Shaping a nanobody against a Prevotellaceae SprT-like protein

The target was an SprT-like domain-containing protein from Prevotellaceae, possibly a single domain of it. The site combined a largely hydrophobic stretch of strand near the C terminus, a neighbouring helix and arginine-bearing loops.

Target sequence: MKVTLEYVERKFAEFNDLMFEGKLKPLPFRLSRARTFLGMVRYKRKRKLFGGWHYSDFQFVISCLYDMPENEVEDTIIHEMIHYWIFSNQMQDNKPHGNLFCGKMEEINRRFGRHLTVTHTKTEADLSNDREIRRHLICISKIKDSDVLGITIASKTKLFMLWDELPKVRQVAECAWYVSTDPFFNRFPRASSLKIYRISKEDLDAHRHDFKPLVRMGDTIMVGRQ

Starting nanobody: EVQLVESGGGLVQPGGSLRLSCAASGFTVSSRGMSWVRQAPGKGLEWIGTIYTGGSTKYNPSLKSLVTISRDNSKNTLYLQMNSLRAEDTATYYCAATEGPDDTDGIVFIYYWGQGTTVTVSS

The predicted pose of the binder on its target:
């Protein structure tokens, strides 16, 4: 579905009445085209004198980038409303999806027949609908003594650090670097640190036809000829 | 369409000099980072040097005393001057360009290559 600001405001009001006794205060709503989340509650926080945090200046942000089923958009809104309920009531959970979050989530699932999860991740349909053309700097790693393949997407600023450090990872047998614009690779986060994500051989083989090898010569990267 | 055509290769005696040319089309040579790279038979690619959009140059330290990169904007042409050639300089020489002007510092991504011109240094 197409997510609009009017839709989000209407659903927030509906779910507030049904699930939160109408007690959640109105807040600014925004749509985002960011790729890193489906929804979030933004806030400011100040440390309290005897520990804990005071939360203020809330914003309710829902992604409009993906064409999701309505039930998934609703679950995203409800998930973020649970966070808002915790923060706006100045409650202190033991972690972001801790005892308070899970307790409210389980209550909502039981009372309203929903399937909320603590995982706030994109579905395969959401990932497949991200068709934006981006240039990906890709390292494919082979894991020692296995058929397991790893993938790392580098930002330009982290490329040389990752280039130097990935081969040193004890479990990595070999690395190779590529560039691609295949939208399939939009699903992987850009690494800010030394991280390797799993990729199946089937997915890699289905999406590697436009790979161009990268060859490093000092501060210069040569892209394979075409 | 970006095209790069190298010329000026051939047979040269050890100790000799040679100037390679690269005719560019589809862009202005001063609007991109331009590089020379080479590949000896059975060997990997070796970066020779880069001239940046502002006209500054950087060279492979092992080749710096032997090579000079220049350009002629009126002819839309990049040059590689090579001196004191040795048998180990026998290679295919490629002219190369970045995709755009954003490669003036840091990592230089070379997306466009010519077909190359072959230099043979032999007595």
């Amino acid at each position: 579905m197409k997510v609009t600001l009017e839709y989000v405001e209407r659903k927030f009001a509906e779910f507030n009445d049904l699930m939160f006794e109408g007690k959640l205060k109105p807040l600014p709503f925004r749509l985002s085209r960011a790729r890193t989340f489906l929804g979030m509650v933004r806030y400011k926080r100040k440390r309290k004198l005897f520990g804990g945090w005071h939360y203020s200046d809330f914003q309710f942000v829902i992604s409009c980038l993906y064409d999701m089923p309505e039930n998934e958009v609703e679950d995203t809104i409800i998930h973020e409303m649970i966070h808002y309920w915790i923060f706006s009531n100045q409650m202190q959970d033991n972690k972001p999806h801790g005892n308070l979050f899970c307790g409210k989530m389980e209550e909502i699932n039981r009372r309203f027949g929903r399937h909320l999860t603590v995982t706030h991740t994109k579905t395969e349909a959401d990932l497949s609908n991200d068709r934006e053309i981006r240039r990906h700097l890709i390292c494919i790693s082979k894991i020692k003594d296995s058929d397991v393949l790893g993938i790392t997407i580098a930002s330009k600023t982290k490329l040389f650090m990752l280039w130097d450090e990935l081969p040193k990872v004890r479990q990595v047998a070999e690395c190779a670097w590529y560039v691609s614009t295949d939208p399939f690779f939009n699903r992987f986060p850009r690494a800010s640190s030394l991280k390797i994500y799993r990729i199946s051989k089937e997915d890699l083989d289905a999406h590697r036809h436009d790979f161009k090898p990268l060859v490093r010569m000092g501060d210069t990267i040569m892209v394979g000829r075409q | 369409e970006v095209q790069l055509v190298e010329s000026g290769g051939g047979l040269v005696q050890p100790g000799g000099s040679l100037r390679l040319s690269c005719a560019a089309s589809g862009f202005t040579v001063s609007s991109r980072g331009m590089s020379w790279v080479r590949q000896a038979p059975g060997k990997g690619l070796e970066w020779i040097g880069t001239i940046y959009t502002g006209g500054s140059t950087k060279y492979n330290p092992s080749l710096k005393s032997l090579v000079t990169i220049s350009r002629d904007n009126s002819k839309n042409t990049l040059y590689l001057q090579m001196n004191s050639l040795r048998a180990e300089d026998t290679a295919t020489y490629y002219c190369a360009a970045t995709e755009g002007p954003d490669d003036t510092d840091g990592i230089v991504f070379i997306y466009y290559w010519g077909q190359g011109t072959t230099v043979t240094v032999s007595s």

All structures here, and all gains, losses and neutral effects, were estimated by computation rather than measured. Residues are numbered sequentially along each chain, not by an antibody scheme.

In the starting model, the binder's CDR3 lay along the target strand, with backbone hydrogen bonds from V108 to target D219 and I221, and from I110 to target I221 and V223. Binder I107 and F109 leaned against the target helix around K156 and L159, and binder D103 formed a salt bridge with K156. Target R135 made a salt bridge with binder E99 and a hydrogen bond with binder Y111. The framework residues V37, W47, Y94 and W113 together covered target M217, T220, M222 and R225. A script chose the swaps, and each mutant was built from and compared with the best sequence so far, the working design.

The first mutant paired G106P with F109M in CDR3 and was predicted to bind more weakly. G106 had only brushed target D219, whereas F109 had rested among target L137, K156, L159 and I221. The mutant could not be placed reliably, so its contacts were unknown. Either a stiffened backbone or a more flexible side chain in that hydrophobic patch could have been responsible.

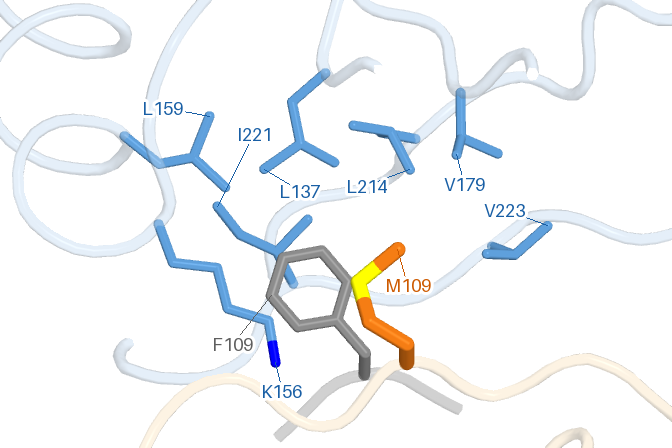
F109M near target L137, K156, L159 and I221, with the old side chain in gray, the new one in orange and target residues in blue. Only one of the repeated predictions is pictured each time, with dashes for its possible hydrogen bonds; the text follows the consensus of the predictions, so the two can differ.

Y111F, further along CDR3, was predicted to diminish binding. The tyrosine had lain against target R135 and V223 and hydrogen-bonded to the arginine. Phenylalanine lacks only the hydroxyl, which suggested that this polar group mattered, although no dependable model of the mutant complex emerged to confirm it.

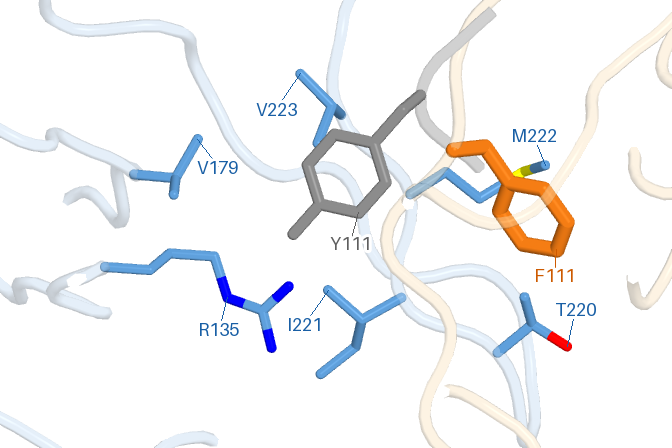
Y111F beside target R135, V179 and V223.

Combining T50I in CDR2 with F109R and I110L in CDR3 gave a predicted loss. T50 had made no lasting contact, while I110 had rested on target T220 and M222. The new binding geometry was uncertain. Putting a charge where F109 had met target L137 and I221 was a plausible cost, but the swaps were not tested separately.

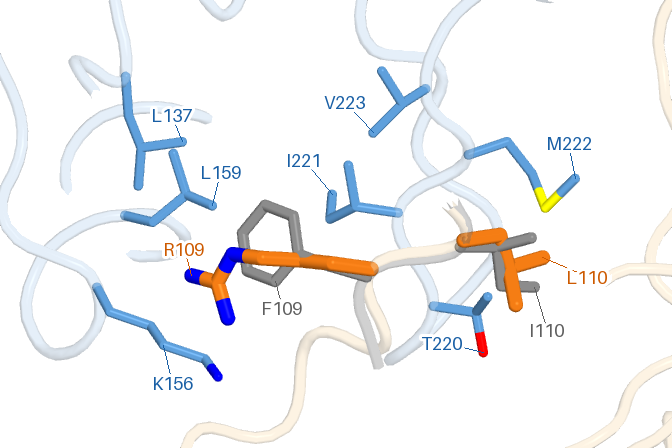
F109R and I110L laid onto the earlier pose, with target L137, T220, I221 and M222.

With Y111D, predicted affinity was lower. Aspartate might seem a natural partner for target R135, but it is much shorter than tyrosine and has no ring to lay against that arginine or target V223. Lost reach and packing were a reasonable guess, since the mutant found no convincing position on the target.

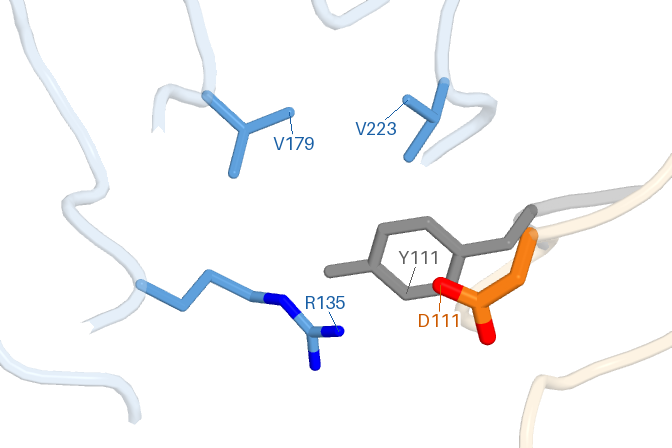
Y111D superimposed on the earlier pose, near target R135, V179 and V223.

The single swap I110F was predicted to boost binding. Like the isoleucine, the phenylalanine touched target T220 and M222 and kept the backbone hydrogen bonds to target I221 and V223. The unchanged partners did not explain the gain, though a broad ring may have covered that face of the strand better. This mutant became the working design.

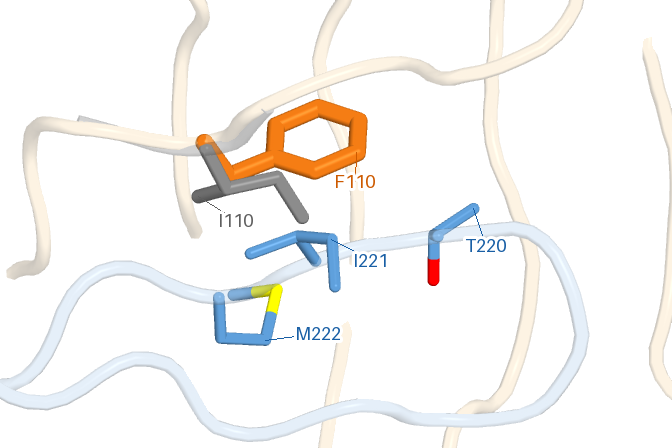
I110F against target T220, I221 and M222.

Next came G33A in CDR1 with E99D and F109I in CDR3, and this mutant was predicted to bind more tightly. Position 33 had no consistent target contact before or after. The shorter D99 retained the salt bridge to target R135 and also packed against it. I109 kept target L137 and I221 but gave up K156 and L159, so a large ring was evidently dispensable here. A β-branched residue may have suited this strand-like segment, but credit could not be divided, and all three swaps were carried forward.

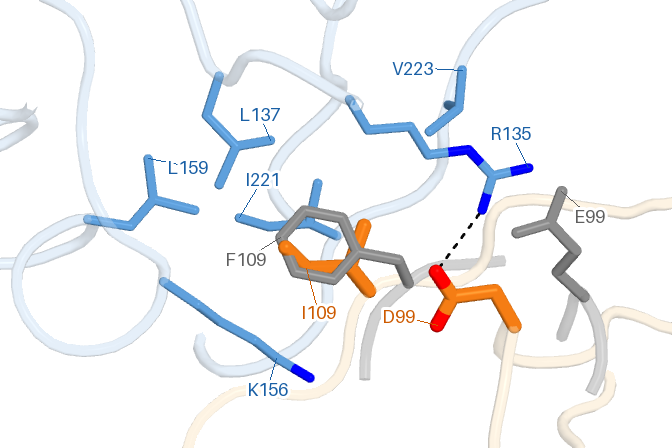
F109I and E99D with target R135, L137, K156, L159 and I221.

I109P brought a large predicted loss. The isoleucine had been in contact with target L137 and I221, and no trustworthy arrangement was found for the proline mutant. Proline restricts the backbone, and immediately beside the strand-pairing F110 it probably distorted the segment as well as removing the isoleucine's packing.

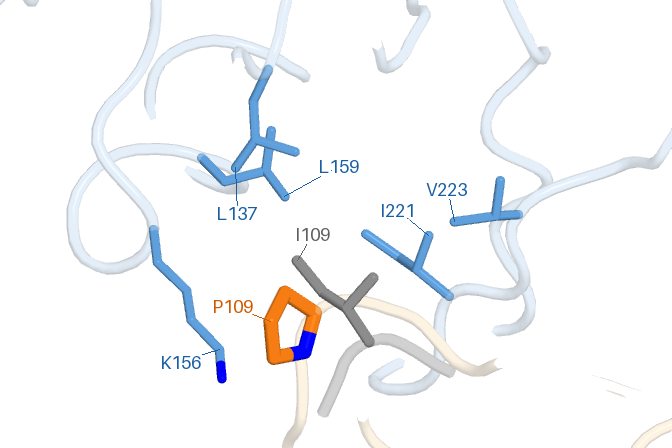
I109P laid onto the earlier pose, among target L137, I221 and V223.

The CDR3 swaps D102S, V108I and Y112R together lowered predicted affinity. In the working design, D102 had formed a salt bridge with target K156, which serine hardly reached. V108 by then only grazed target I221, and I108 restored a backbone hydrogen bond to it. R112 lost the tyrosine's faint contact with target R135. Removing an acid and adding a base near these positive target residues may have outweighed the recovered bond.

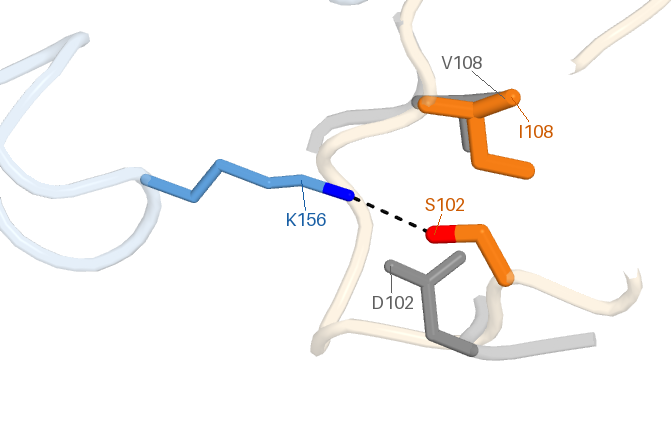
V108I and D102S with target K156.

F110P was predicted to diminish binding sharply. F110 had covered target T220 and M222 while its backbone paired with target I221 and V223. Proline has neither an aromatic ring nor an amide hydrogen to donate, so it probably undermined both roles. The mutant complex was too uncertain to inspect.

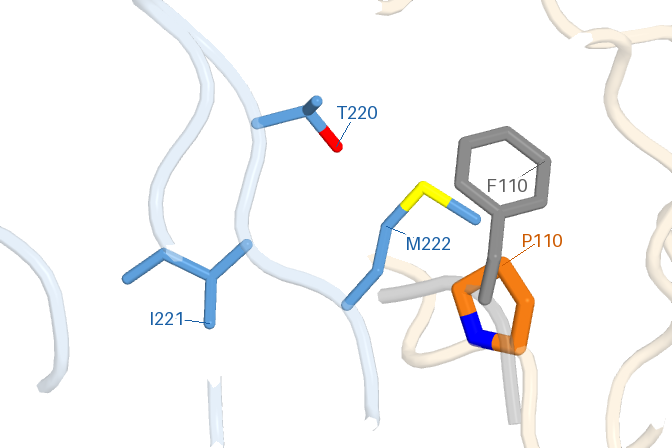
F110P next to target T220, I221 and M222.

A mutant carrying D103E, I107F and V108Y in CDR3 was predicted to bind more weakly. Neither acid at 103 engaged the target steadily at this stage. I107 had packed against target K156 and F160; F107 kept F160 but met K156 through a backbone hydrogen bond instead. Y108 gained a backbone hydrogen bond to target I221. These contacts did not clearly account for the loss, though the added bulk may have been hard to accommodate.

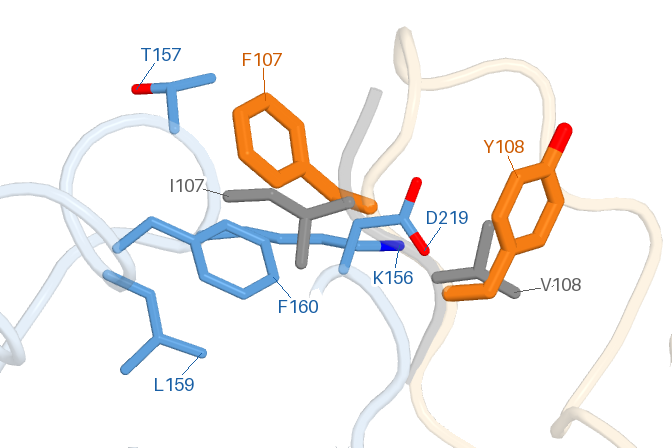
I107F and V108Y near target K156, F160 and D219.

Predicted affinity was far lower with F110R. The arginine held no stable contact, abandoning both the packing on target T220 and M222 and the backbone pairing. The nanobody shifted, so that binder I107 now paired with target I221, and framework L45 and Y94 met target P213 and R225, respectively. Meanwhile D99 lost its salt bridge to target R135, and I109 left target L137 and I221. A long, charged side chain apparently could not hold CDR3 in its former register.

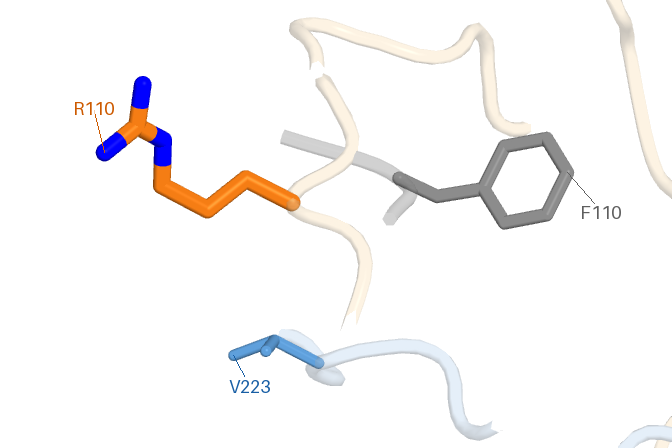
F110R near target V223, with the old binder laid onto the new pose.

F110N also gave a predicted loss, though a less severe one. The asparagine merely skimmed target V223, and the binder again moved. Binder I107 paired with target I221, V108 packed on that same residue, and I109 traded its usual partners for target T220, while the D99 salt bridge broke. Both asparagine and arginine can make ordinary backbone bonds, so the pairing at 110 seemed to depend on a hydrophobic side chain holding it in place.

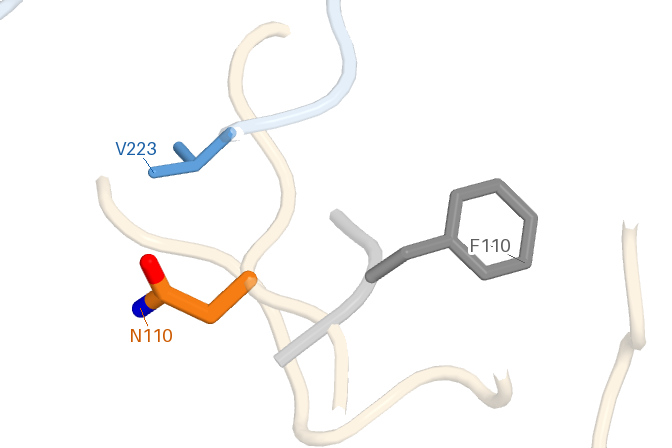
F110N and target V223, with the old binder superimposed on the new pose.

Swapping the CDR3 neighbours I107P and V108L produced a predicted gain. P107 kept the contacts with target K156 and F160, added L159 and I221, and made a backbone hydrogen bond to K156. L108 formed a backbone hydrogen bond with target I221, which valine had scarcely touched. The compact proline may have seated the loop against the helix, at a point outside the paired segment. Isoleucine and tyrosine at 108 had made the same bond in mutants with lower predicted affinity, so that bond alone guaranteed nothing. Both swaps entered the working design.

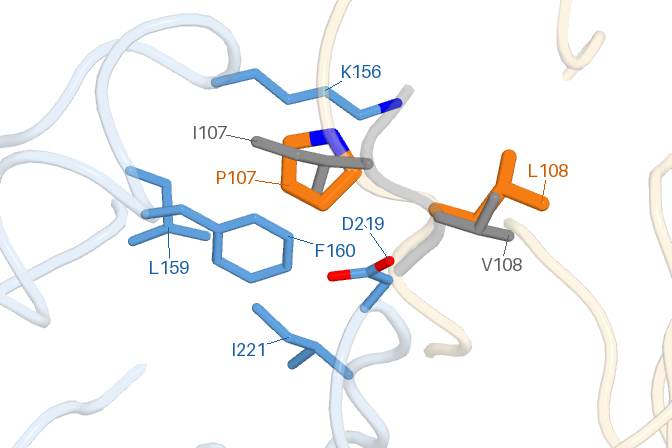
I107P and V108L with target K156, L159, F160 and I221.

The double reversion P107I and F110I was predicted to bind much more weakly. I107 retained target K156 and F160 but lost L159, I221 and the hydrogen bond to K156. I110 preserved the backbone pairing and touched target M222, where F110 had been resting on T220. Binder L108 picked up target T220, while binder I109 lost target I221. Since isoleucine at 110 had already been less favored than phenylalanine, the damage could not be assigned to position 107 alone.

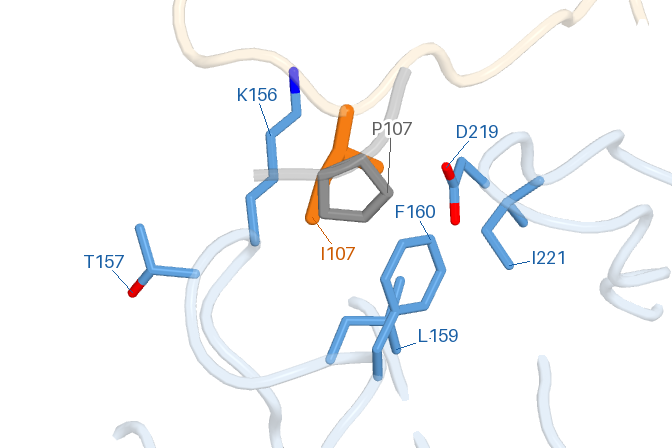
P107I beside target K156, L159, F160 and I221.

Pairing P107I with Y111F was predicted to diminish binding. This time I107 kept the backbone hydrogen bond to target K156, yet it again failed to reach target L159 and I221, consistent with proline fitting better there. F111 lay against target R135 and V223 just as the tyrosine had. Y111 no longer hydrogen-bonded to R135 in the working design, so the contacts showed no cost from removing its hydroxyl, although one could not be excluded.

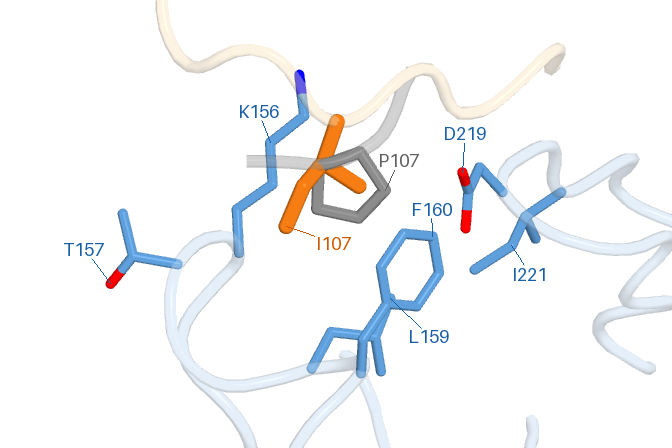
P107I with target K156, T157, L159, F160 and I221.

D99F combined with F110Y left predicted affinity lower. F99 still packed against target R135 but could not form the salt bridge. Y110 maintained the backbone pairing and touched target M222 as well as T220. The missing charge pair was the likelier cause, but the new hydroxyl at 110 was never tested on its own.

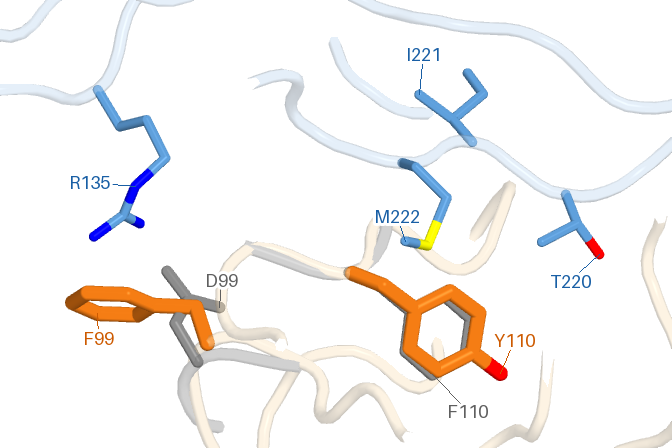
F110Y and D99F near target R135, T220, I221 and M222.

The best design overall was therefore the one completed by I107P and V108L, which also carried G33A, E99D, F109I and I110F. It was predicted to bind far more tightly than the starting nanobody, and its interface was modelled with confidence.

Final sequence: EVQLVESGGGLVQPGGSLRLSCAASGFTVSSRAMSWVRQAPGKGLEWIGTIYTGGSTKYNPSLKSLVTISRDNSKNTLYLQMNSLRAEDTATYYCAATDGPDDTDGPLIFYYWGQGTTVTVSS

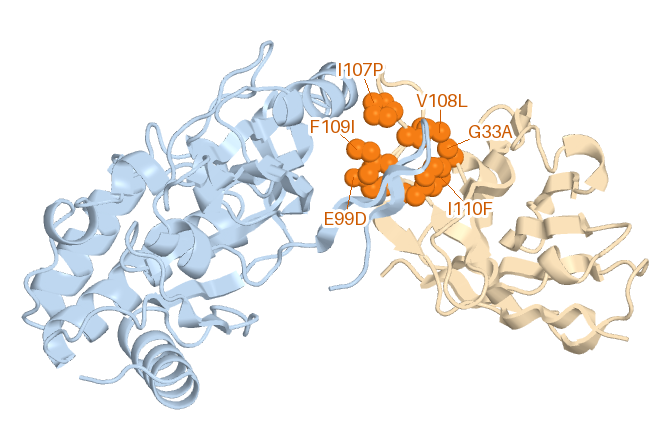
The whole final complex, with the target in pale blue, the binder in pale orange and side chains that differ from the start as orange spheres.

Taken together, the predictions favored a CDR3 that paired with the target strand, joining the backbone of binder 108 to target I221 and that of binder 110 to target I221 and V223. Phenylalanine was the best-supported side chain at 110. The other preferred residues arrived in combination: proline at 107 against the target helix, leucine at 108, a branched hydrophobe at 109 on target L137 and I221, and a short acid at 99 facing target R135. Binder Y111 packed against that arginine, and Y112 hydrogen-bonded to it. The unchanged framework completed the surface, with V37, L45 and W47 over target V215, M217, T220 and M222, and W113 and G114 along target M222 to R225.

The predictions argued most strongly against proline at binder 109 or 110 and arginine at 110. They also disfavored asparagine at 110 and phenylalanine or aspartate at 111. On the less direct evidence of combined swaps, they favored keeping charge out of position 109 and preserving the binder's acids near target R135 and K156.